# Mutating a minibinder against a PIN domain protein

## The starting design

The starting design is a 72-residue minibinder that lays its first helix and the following loop against a PIN domain-containing protein from Chloroflexota.

Target sequence: MLRAFFDSSVLFSAAYSKTGHAHDLVRISAQGDLIIVVSNFVVGEARHNLSDLKVQKLTDLDQILSKASIEIVHVAKEEIIDAAHLIVLKDAPILAAAKAAKVDMLVSLDKKHILGRPELADYIGAAILSPKEAIEHIRGYDKL

Starting binder sequence: MDKEKKKKVLDYLVVVVAFYYYGQDNEEEFLESIREVKKELSKEEFEEIIKEVEKNENLKRFAKYVKKVMNE

This is the structural model for those sequences.
């Protein structure tokens, strides 16, 4: 089963809107066709950002975490510092966690700092994809 | 203190703060992580780090904890 690491923006987007590609990945995971991998940092950041907006969106996040196939990865402080050689420190926990979890893909909406940097894929040993690209990868032409 | 050493210490403190802020470390564990940083620095170096913590947008709200460790 494919394993996809969600950055906090993707998890936020999936909780915020039921009509986007990020939420479509949650539906695929709830069907048992994808494991969503997150760290406590990703969940914590998404909760903080949603609580600043609307309390009902926190309930939507909790439903995602209970219904989808979720794996939580722990990352050491040293692994985060190592990743910070390649990316700004605030984003380093995402790379460190994706690498430590040995995921098939990292899913992100950050076109500037993550999607636009192919050397990061080499570092984590996995594809770095938008939610739309992740859906296309999972469904793949060859799966027919 | 050396520019590279200062950057490494501040980067580590950002991670230490994140672990506390997102609840992976409790306050005692957080303070102990700061004490470990103090052990690796001279008094003058640690005082310089506190000044940098007070300027850093990611660290300044936690400056009280770093100062608490200095005054132990």
């Amino acid at each position: 089963m494919l394993r996809a690491f969600f950055d906090s923006s993707v998890l936020f987007s999936a909780a915020y809107s039921k009509t986007g590609h990020a939420h479509d990945l949650v539906r695929i995971s709830a069907q048992g066709d994808l494991i969503i991998v997150v760290s406590n940092f990703v969940v914590g950041e998404a909760r903080h950002n949603l609580s600043d907006l609307k309390v009902q969106k926190l309930t939507d996040l909790d439903q995602i975490l209970s219904k989808a196939s979720i794996e939580i990865v722990h990352v050491a402080k040293e692994e985060i510092i190592d990743a910070a050689h390649l990316i700004v420190l605030k984003d380093a926990p995402i790379l460190a966690a994706a690498k430590a979890a040995k995921v098939d893909m990292l899913v992100s909406l950050d076109k500037k700092h993550i999607l636009g940097r192919p050397e990061l894929a080499d570092y984590i040993g996995a594809a770095i994809l938008s939610p739309k690209e992740a859906i296309e990868h999972i469904r793949g032409y060859d799966k027919l | 203190m050396d520019k590279e050493k200062k950057k490494k210490v501040l980067d580590y403190l950002v991670v230490v703060v994140a672990f506390y802020y997102y609840g992976q470390d409790n306050e005692e564990e957080f303070l102990e992580s700061i004490r470990e940083v103090k052990k690796e620095l001279s008094k003058e170096e640690f005082e310089e780090i506190i000044k940098e913590v007070e300027k850093n947008e990611n660290l300044k709200r936690f400056a009280k904890y770093v100062k608490k460790v200095m005054n132990e």

The binder's V15 and F19 lie against a largely nonpolar patch formed by the target's F41, I80, I81 and the stalk of K77. On either side, binder D11 and V14 meet target L89, and binder Y21 and Y22 reach target H48. Every structure and outcome here is computed, and nothing has been measured.

## Round 1: F19Y + D25N

Q: Binder F19 rests on target F41, K77 and I80, while binder D25 forms a salt bridge with K77. Would you expect F19Y + D25N to help the binder engage?

A: No, the pair is predicted to hinder engagement severely, leaving no reliable pose. Burying a hydroxyl or losing the charge pair could each be responsible.

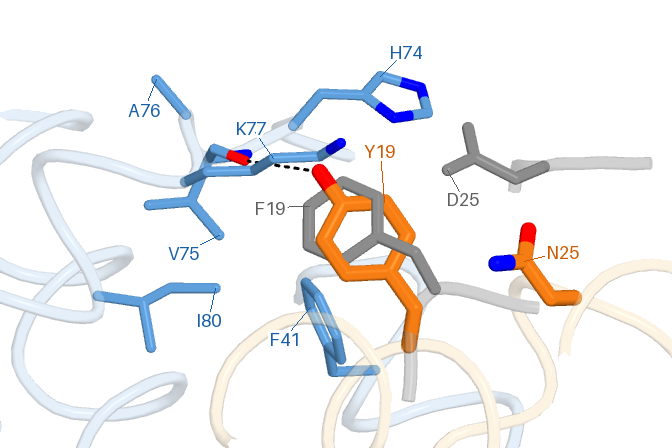
F19Y + D25N near target F41, K77 and I80, with old side chains gray, new ones orange and target residues blue. These views use one predicted model apiece and draw its polar contacts as dashes; the discussion ignores those that don't recur across predictions.

## Round 2: V15A + F19H + Y22F

Q: Binder V15 touches target K77, I80 and I81, F19 touches F41, K77 and I80, and Y22 touches F41, G44, E45 and H48. Can V15A + F19H + Y22F be regarded as beneficial?

A: No, the set is predicted to be highly detrimental, and the binder's placement becomes uncertain. Smaller or more polar side chains probably cover the patch poorly, though no single mutation can be blamed.

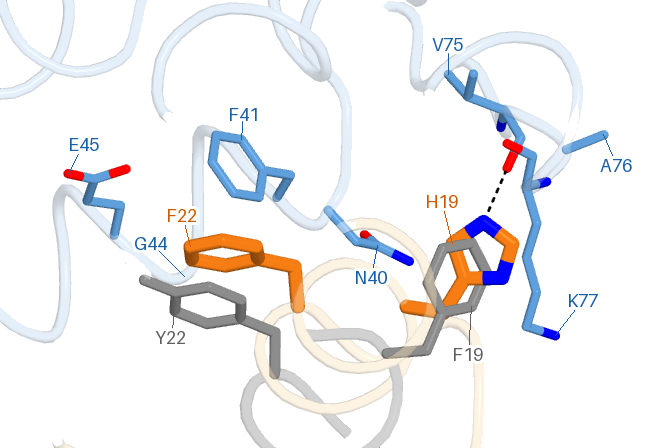
F19H and Y22F near target F41, G44, E45 and K77.

## Round 3: Q24D

Q: Binder Q24, in the loop, leans on target N40 and F41. True or false: Q24D changes predicted binding very little.

A: False; predicted binding deteriorates, and no dependable pose emerges. Aspartate is a carbon shorter and may bring its charge in without reaching a partner.

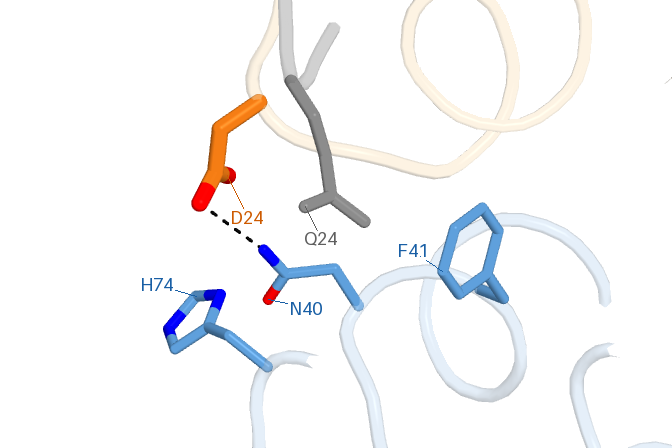
Q24D beside target N40, F41 and H74.

## Round 4: A18L

Q: Binder A18, in the first helix, touches target F41. Could A18L give a tighter hold?

A: No, the modelled hold stays similar. L18 still meets F41, and binder V15 gains contact with target L89. The extra bulk seems merely tolerated, and the starting design stays.

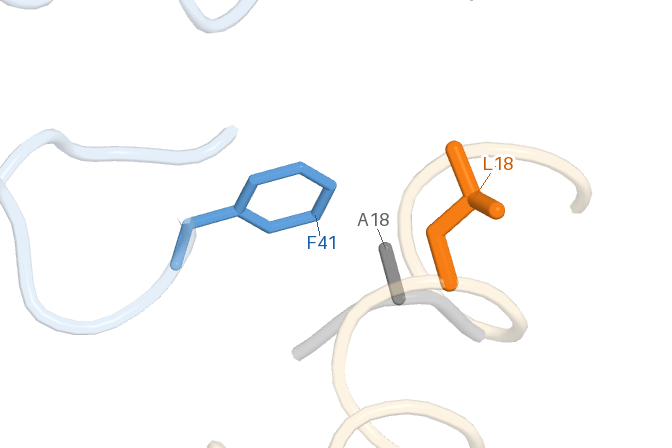
A18L beside target F41.

## Round 5: Y22H

Q: Binder Y22 lies along target F41, G44, E45 and H48. Would you expect Y22H to help engagement?

A: No, it is predicted to hinder engagement, with the pose left in doubt. Histidine's smaller, more polar ring probably covers this helical surface less well.

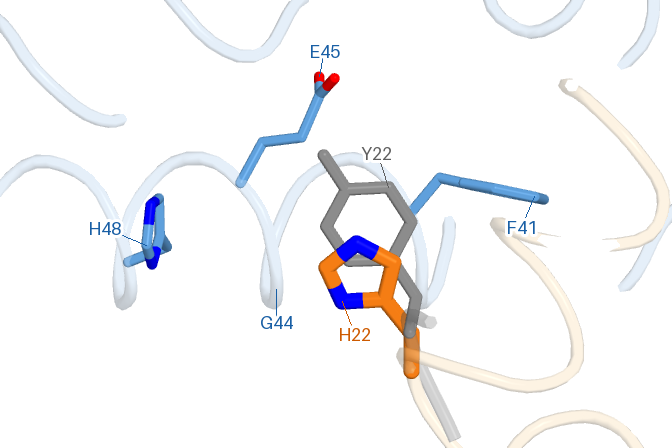
Y22H near target F41, G44, E45 and H48.

## Round 6: Y12W + F30M

Q: Binder Y12 touches target K77, while F30, in the binder's second helix, has no lasting target contact. Can Y12W + F30M be regarded as beneficial?

A: Yes, the pair is predicted to be beneficial and becomes the best design so far. W12 spreads across target K77, E78 and I81, while M30 makes no consistent contact. The broader ring is the likelier cause, but this round cannot separate them.

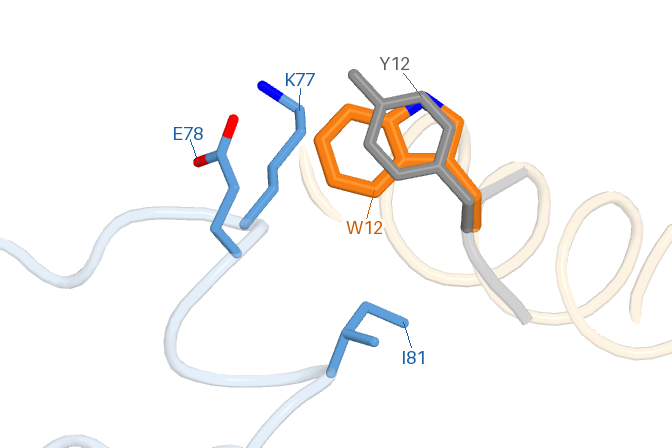
Y12W beside target K77, E78 and I81.

## Round 7: Q24E

Q: Binder Q24 now rests on target N40. True or false: Q24E changes predicted binding very little.

A: False; predicted binding improves greatly, and E24 is carried forward. It hydrogen-bonds to target N40 and H74 and lies against N40 and F41. Glutamate apparently combines a strong hydrogen-bond acceptor with the reach that aspartate lacks. The gain comes even though binder A18 loses contact with F41 and binder Y21 loses a hydrogen bond to target H48.

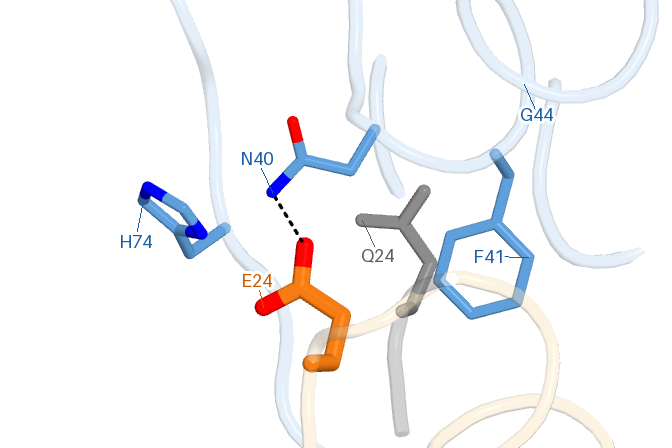
Q24E beside target N40, F41 and H74.

## Round 8: Y22F + D25G

Q: Binder Y22 now covers target F41 and G44, and binder D25 pairs with target K77. Could Y22F + D25G give a tighter hold?

A: No, the modelled hold is far looser, with no trustworthy pose. Glycine removes the charge and may slacken the loop, while phenylalanine removes a hydroxyl. Either could matter.

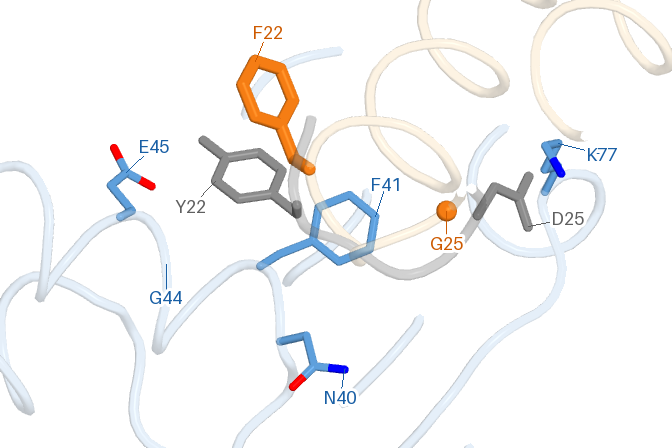
Y22F + D25G laid onto the earlier design's pose, near target F41, G44 and K77.

## Round 9: A18L + S33D + E57K

Q: Binder A18 only grazes target F41, binder S33 in the second helix just brushes target K77, and binder E57, in a loop, has no regular target contact. Would you expect A18L + S33D + E57K to help?

A: Yes, the set should help predicted engagement, and all three are kept. L18 nestles against target F41 and P93, D33 forms a salt bridge with K77, and K57 finds no steady partner. Both the packing and the charge pair are plausible contributors, although A18L alone made little difference in the starting design.

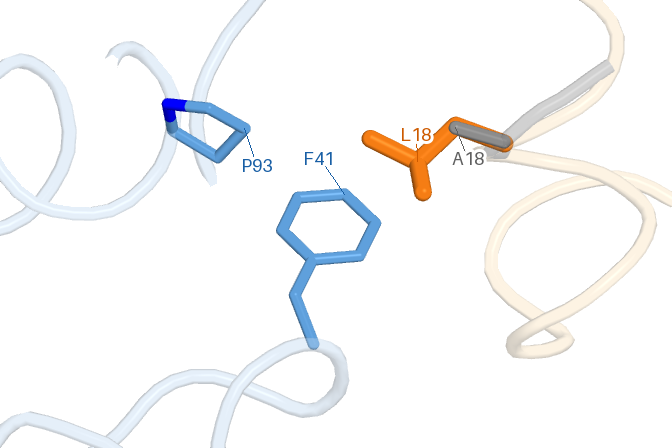
A18L beside target F41 and P93.

## Round 10: W12Y

Q: Binder W12 spans target K77, E78 and I81. Can W12Y be regarded as beneficial?

A: No, it is predicted to be strongly detrimental. Y12 keeps only K77. This reversal isolates position 12 and suggests that tryptophan's wider face earns its place by reaching E78 and I81.

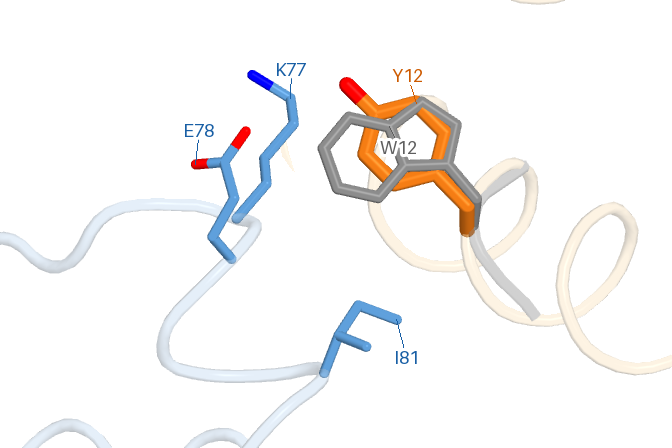
W12Y beside target K77, E78 and I81.

## Round 11: L18M

Q: Binder L18 sits against target F41 and P93. True or false: L18M changes predicted binding very little.

A: True, the prediction is about the same. M18 touches the same residues, so either nonpolar side chain seems to fit. L18 stays.

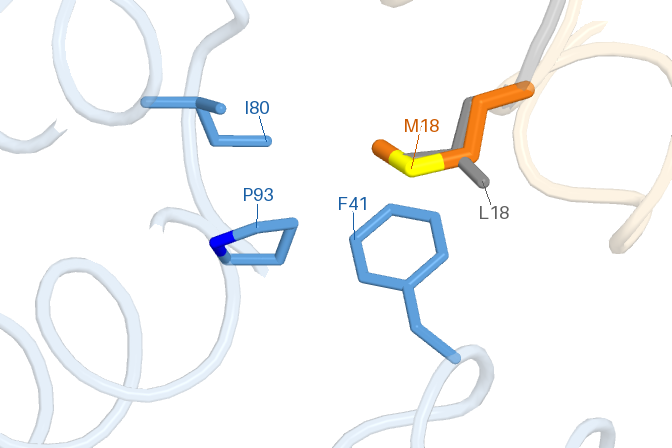
L18M near target F41, I80 and P93.

## Round 12: D11E + Y21K

Q: Binder D11 touches target L89, and binder Y21 only skims target H48. Could D11E + Y21K give a tighter hold?

A: No, the modelled hold stays similar, and neither mutation is kept. E11 reaches target I81 as well as L89, while K21 has no persistent contact. These peripheral positions appear permissive, unless opposing effects cancel.

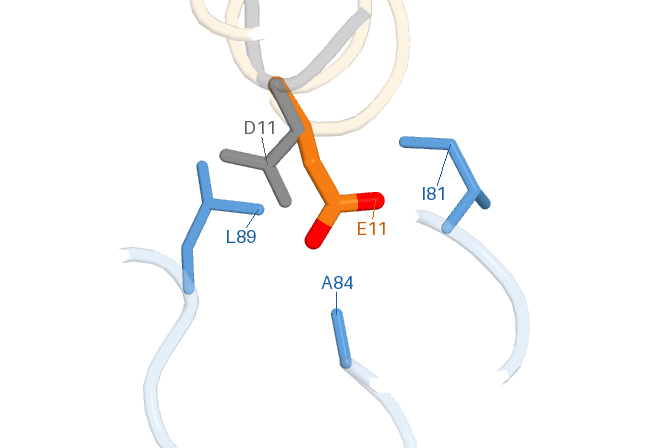
D11E near target I81, A84 and L89.

## Round 13: D11E + L18N + E24I

Q: Binder D11 meets target L89, L18 meets F41 and P93, and E24 hydrogen-bonds to N40 and H74. Would you expect D11E + L18N + E24I to help?

A: No, the set is predicted to hinder engagement badly, and no convincing pose remains. Isoleucine cannot make glutamate's hydrogen bonds, and asparagine puts a polar group against nonpolar neighbors. Both are likelier causes than D11E, which was tolerated alongside Y21K.

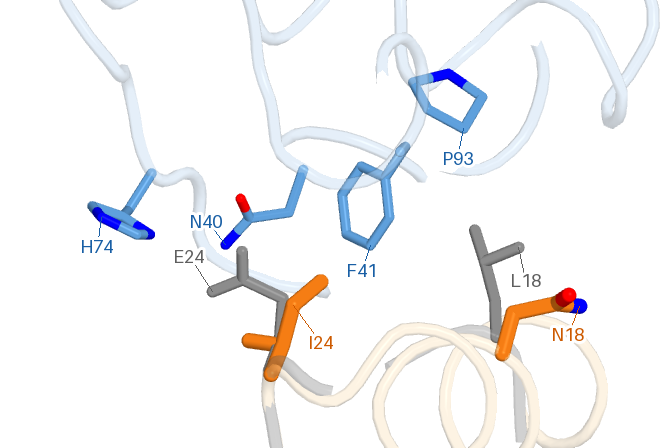
L18N and E24I laid onto the earlier design's pose, near target N40, F41, H74 and P93.

## Round 14: Y22L + E24R

Q: Binder Y22 covers target F41 and G44, and binder E24 bonds to target N40 and H74. Can Y22L + E24R be regarded as beneficial?

A: No, the pair is predicted to be very detrimental, leaving the pose unresolved. Leucine gives up the flat ring, and arginine replaces a hydrogen-bond acceptor with a long, positive donor. Either might disrupt the fit.

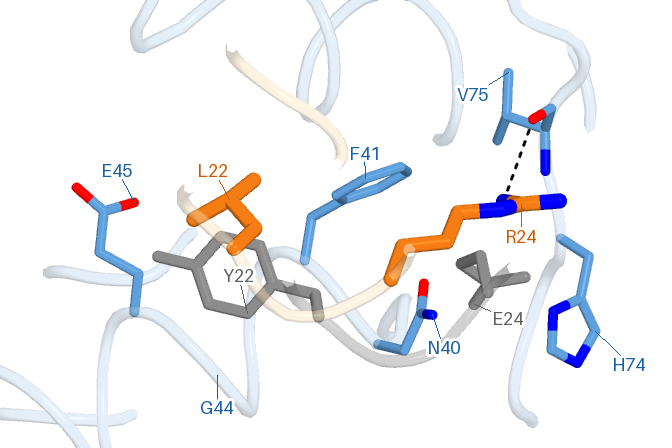
Y22L + E24R near target N40, F41, G44 and H74.

## Round 15: F19Y + Y22Q

Q: Binder F19 contacts target F41, K77 and I80, and binder Y22 contacts F41 and G44. True or false: F19Y + Y22Q changes predicted binding very little.

A: False; predicted binding deteriorates sharply, with no credible pose. Both mutations add polarity around F41, which probably prefers nonpolar cover, but their effects cannot be separated.

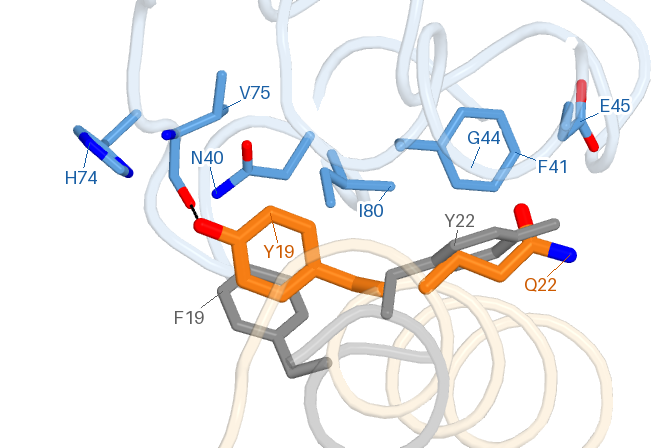
F19Y + Y22Q near target F41, G44 and I80.

## Round 16: Y22R

Q: Binder Y22 lies over target F41 and G44. Could Y22R give a tighter hold?

A: No, the modelled hold is much looser. R22 keeps both contacts and hydrogen-bonds to the backbone of G44, but binder E24 loses its bond to target H74. The new bond apparently cannot make up for losing the tyrosine and disturbing E24.

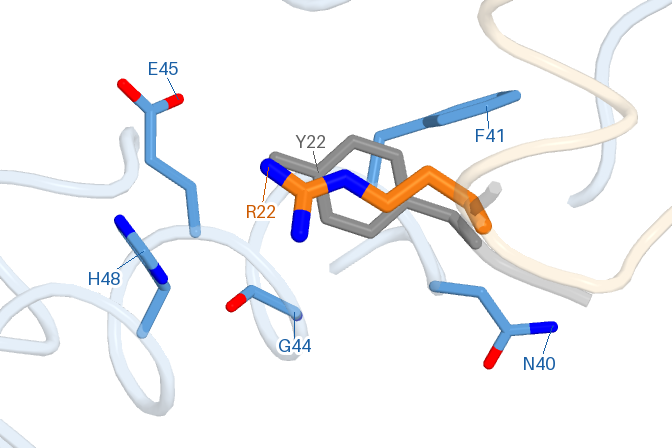
Y22R near target N40, F41, G44 and H48.

## What this target wants from a binder

The best design overall comes from round 9 and carries Y12W + A18L + Q24E + F30M + S33D + E57K. Its interface is modelled with confidence, and it is predicted to bind far better than the start.

Final binder sequence: MDKEKKKKVLDWLVVVVLFYYYGEDNEEEMLEDIREVKKELSKEEFEEIIKEVEKNKNLKRFAKYVKKVMNE

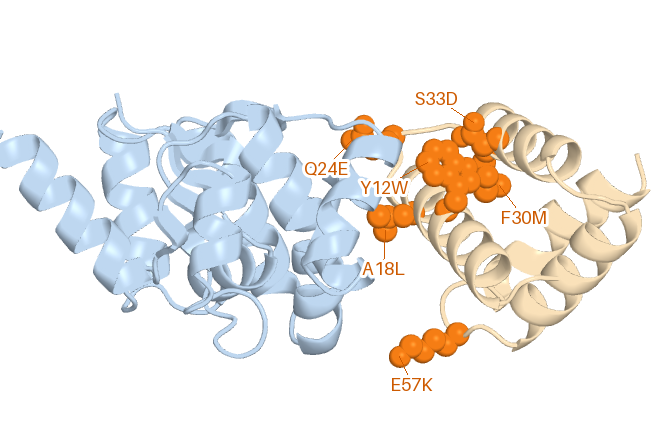
The final complex, with the target pale blue, the binder pale orange and side chains that differ from the start as orange spheres.

The predictions favor a nonpolar helical face with well-placed acids around it. The clearest evidence is for tryptophan at binder position 12, across target K77, E78 and I81, and glutamate at 24, reaching target N40 and H74. Tyrosine at 22, over target F41 and G44, is preferred to histidine or arginine, and no variant that replaces it fares well.

Binder V15 and F19 cover the central patch, with V14 and V16 alongside and leucine or methionine at 18 against target F41 and P93. Binder D25 and D33 both pair with target K77. Positions 15, 19, 25 and 33 change only in combination, so their individual importance is less certain, while 11 and 21 seem to allow some freedom.

The predictions argue against shrinking the ring at binder position 12, shortening or replacing the acid at 24, and combinations that add polarity over target F41 or remove the charge at binder position 25.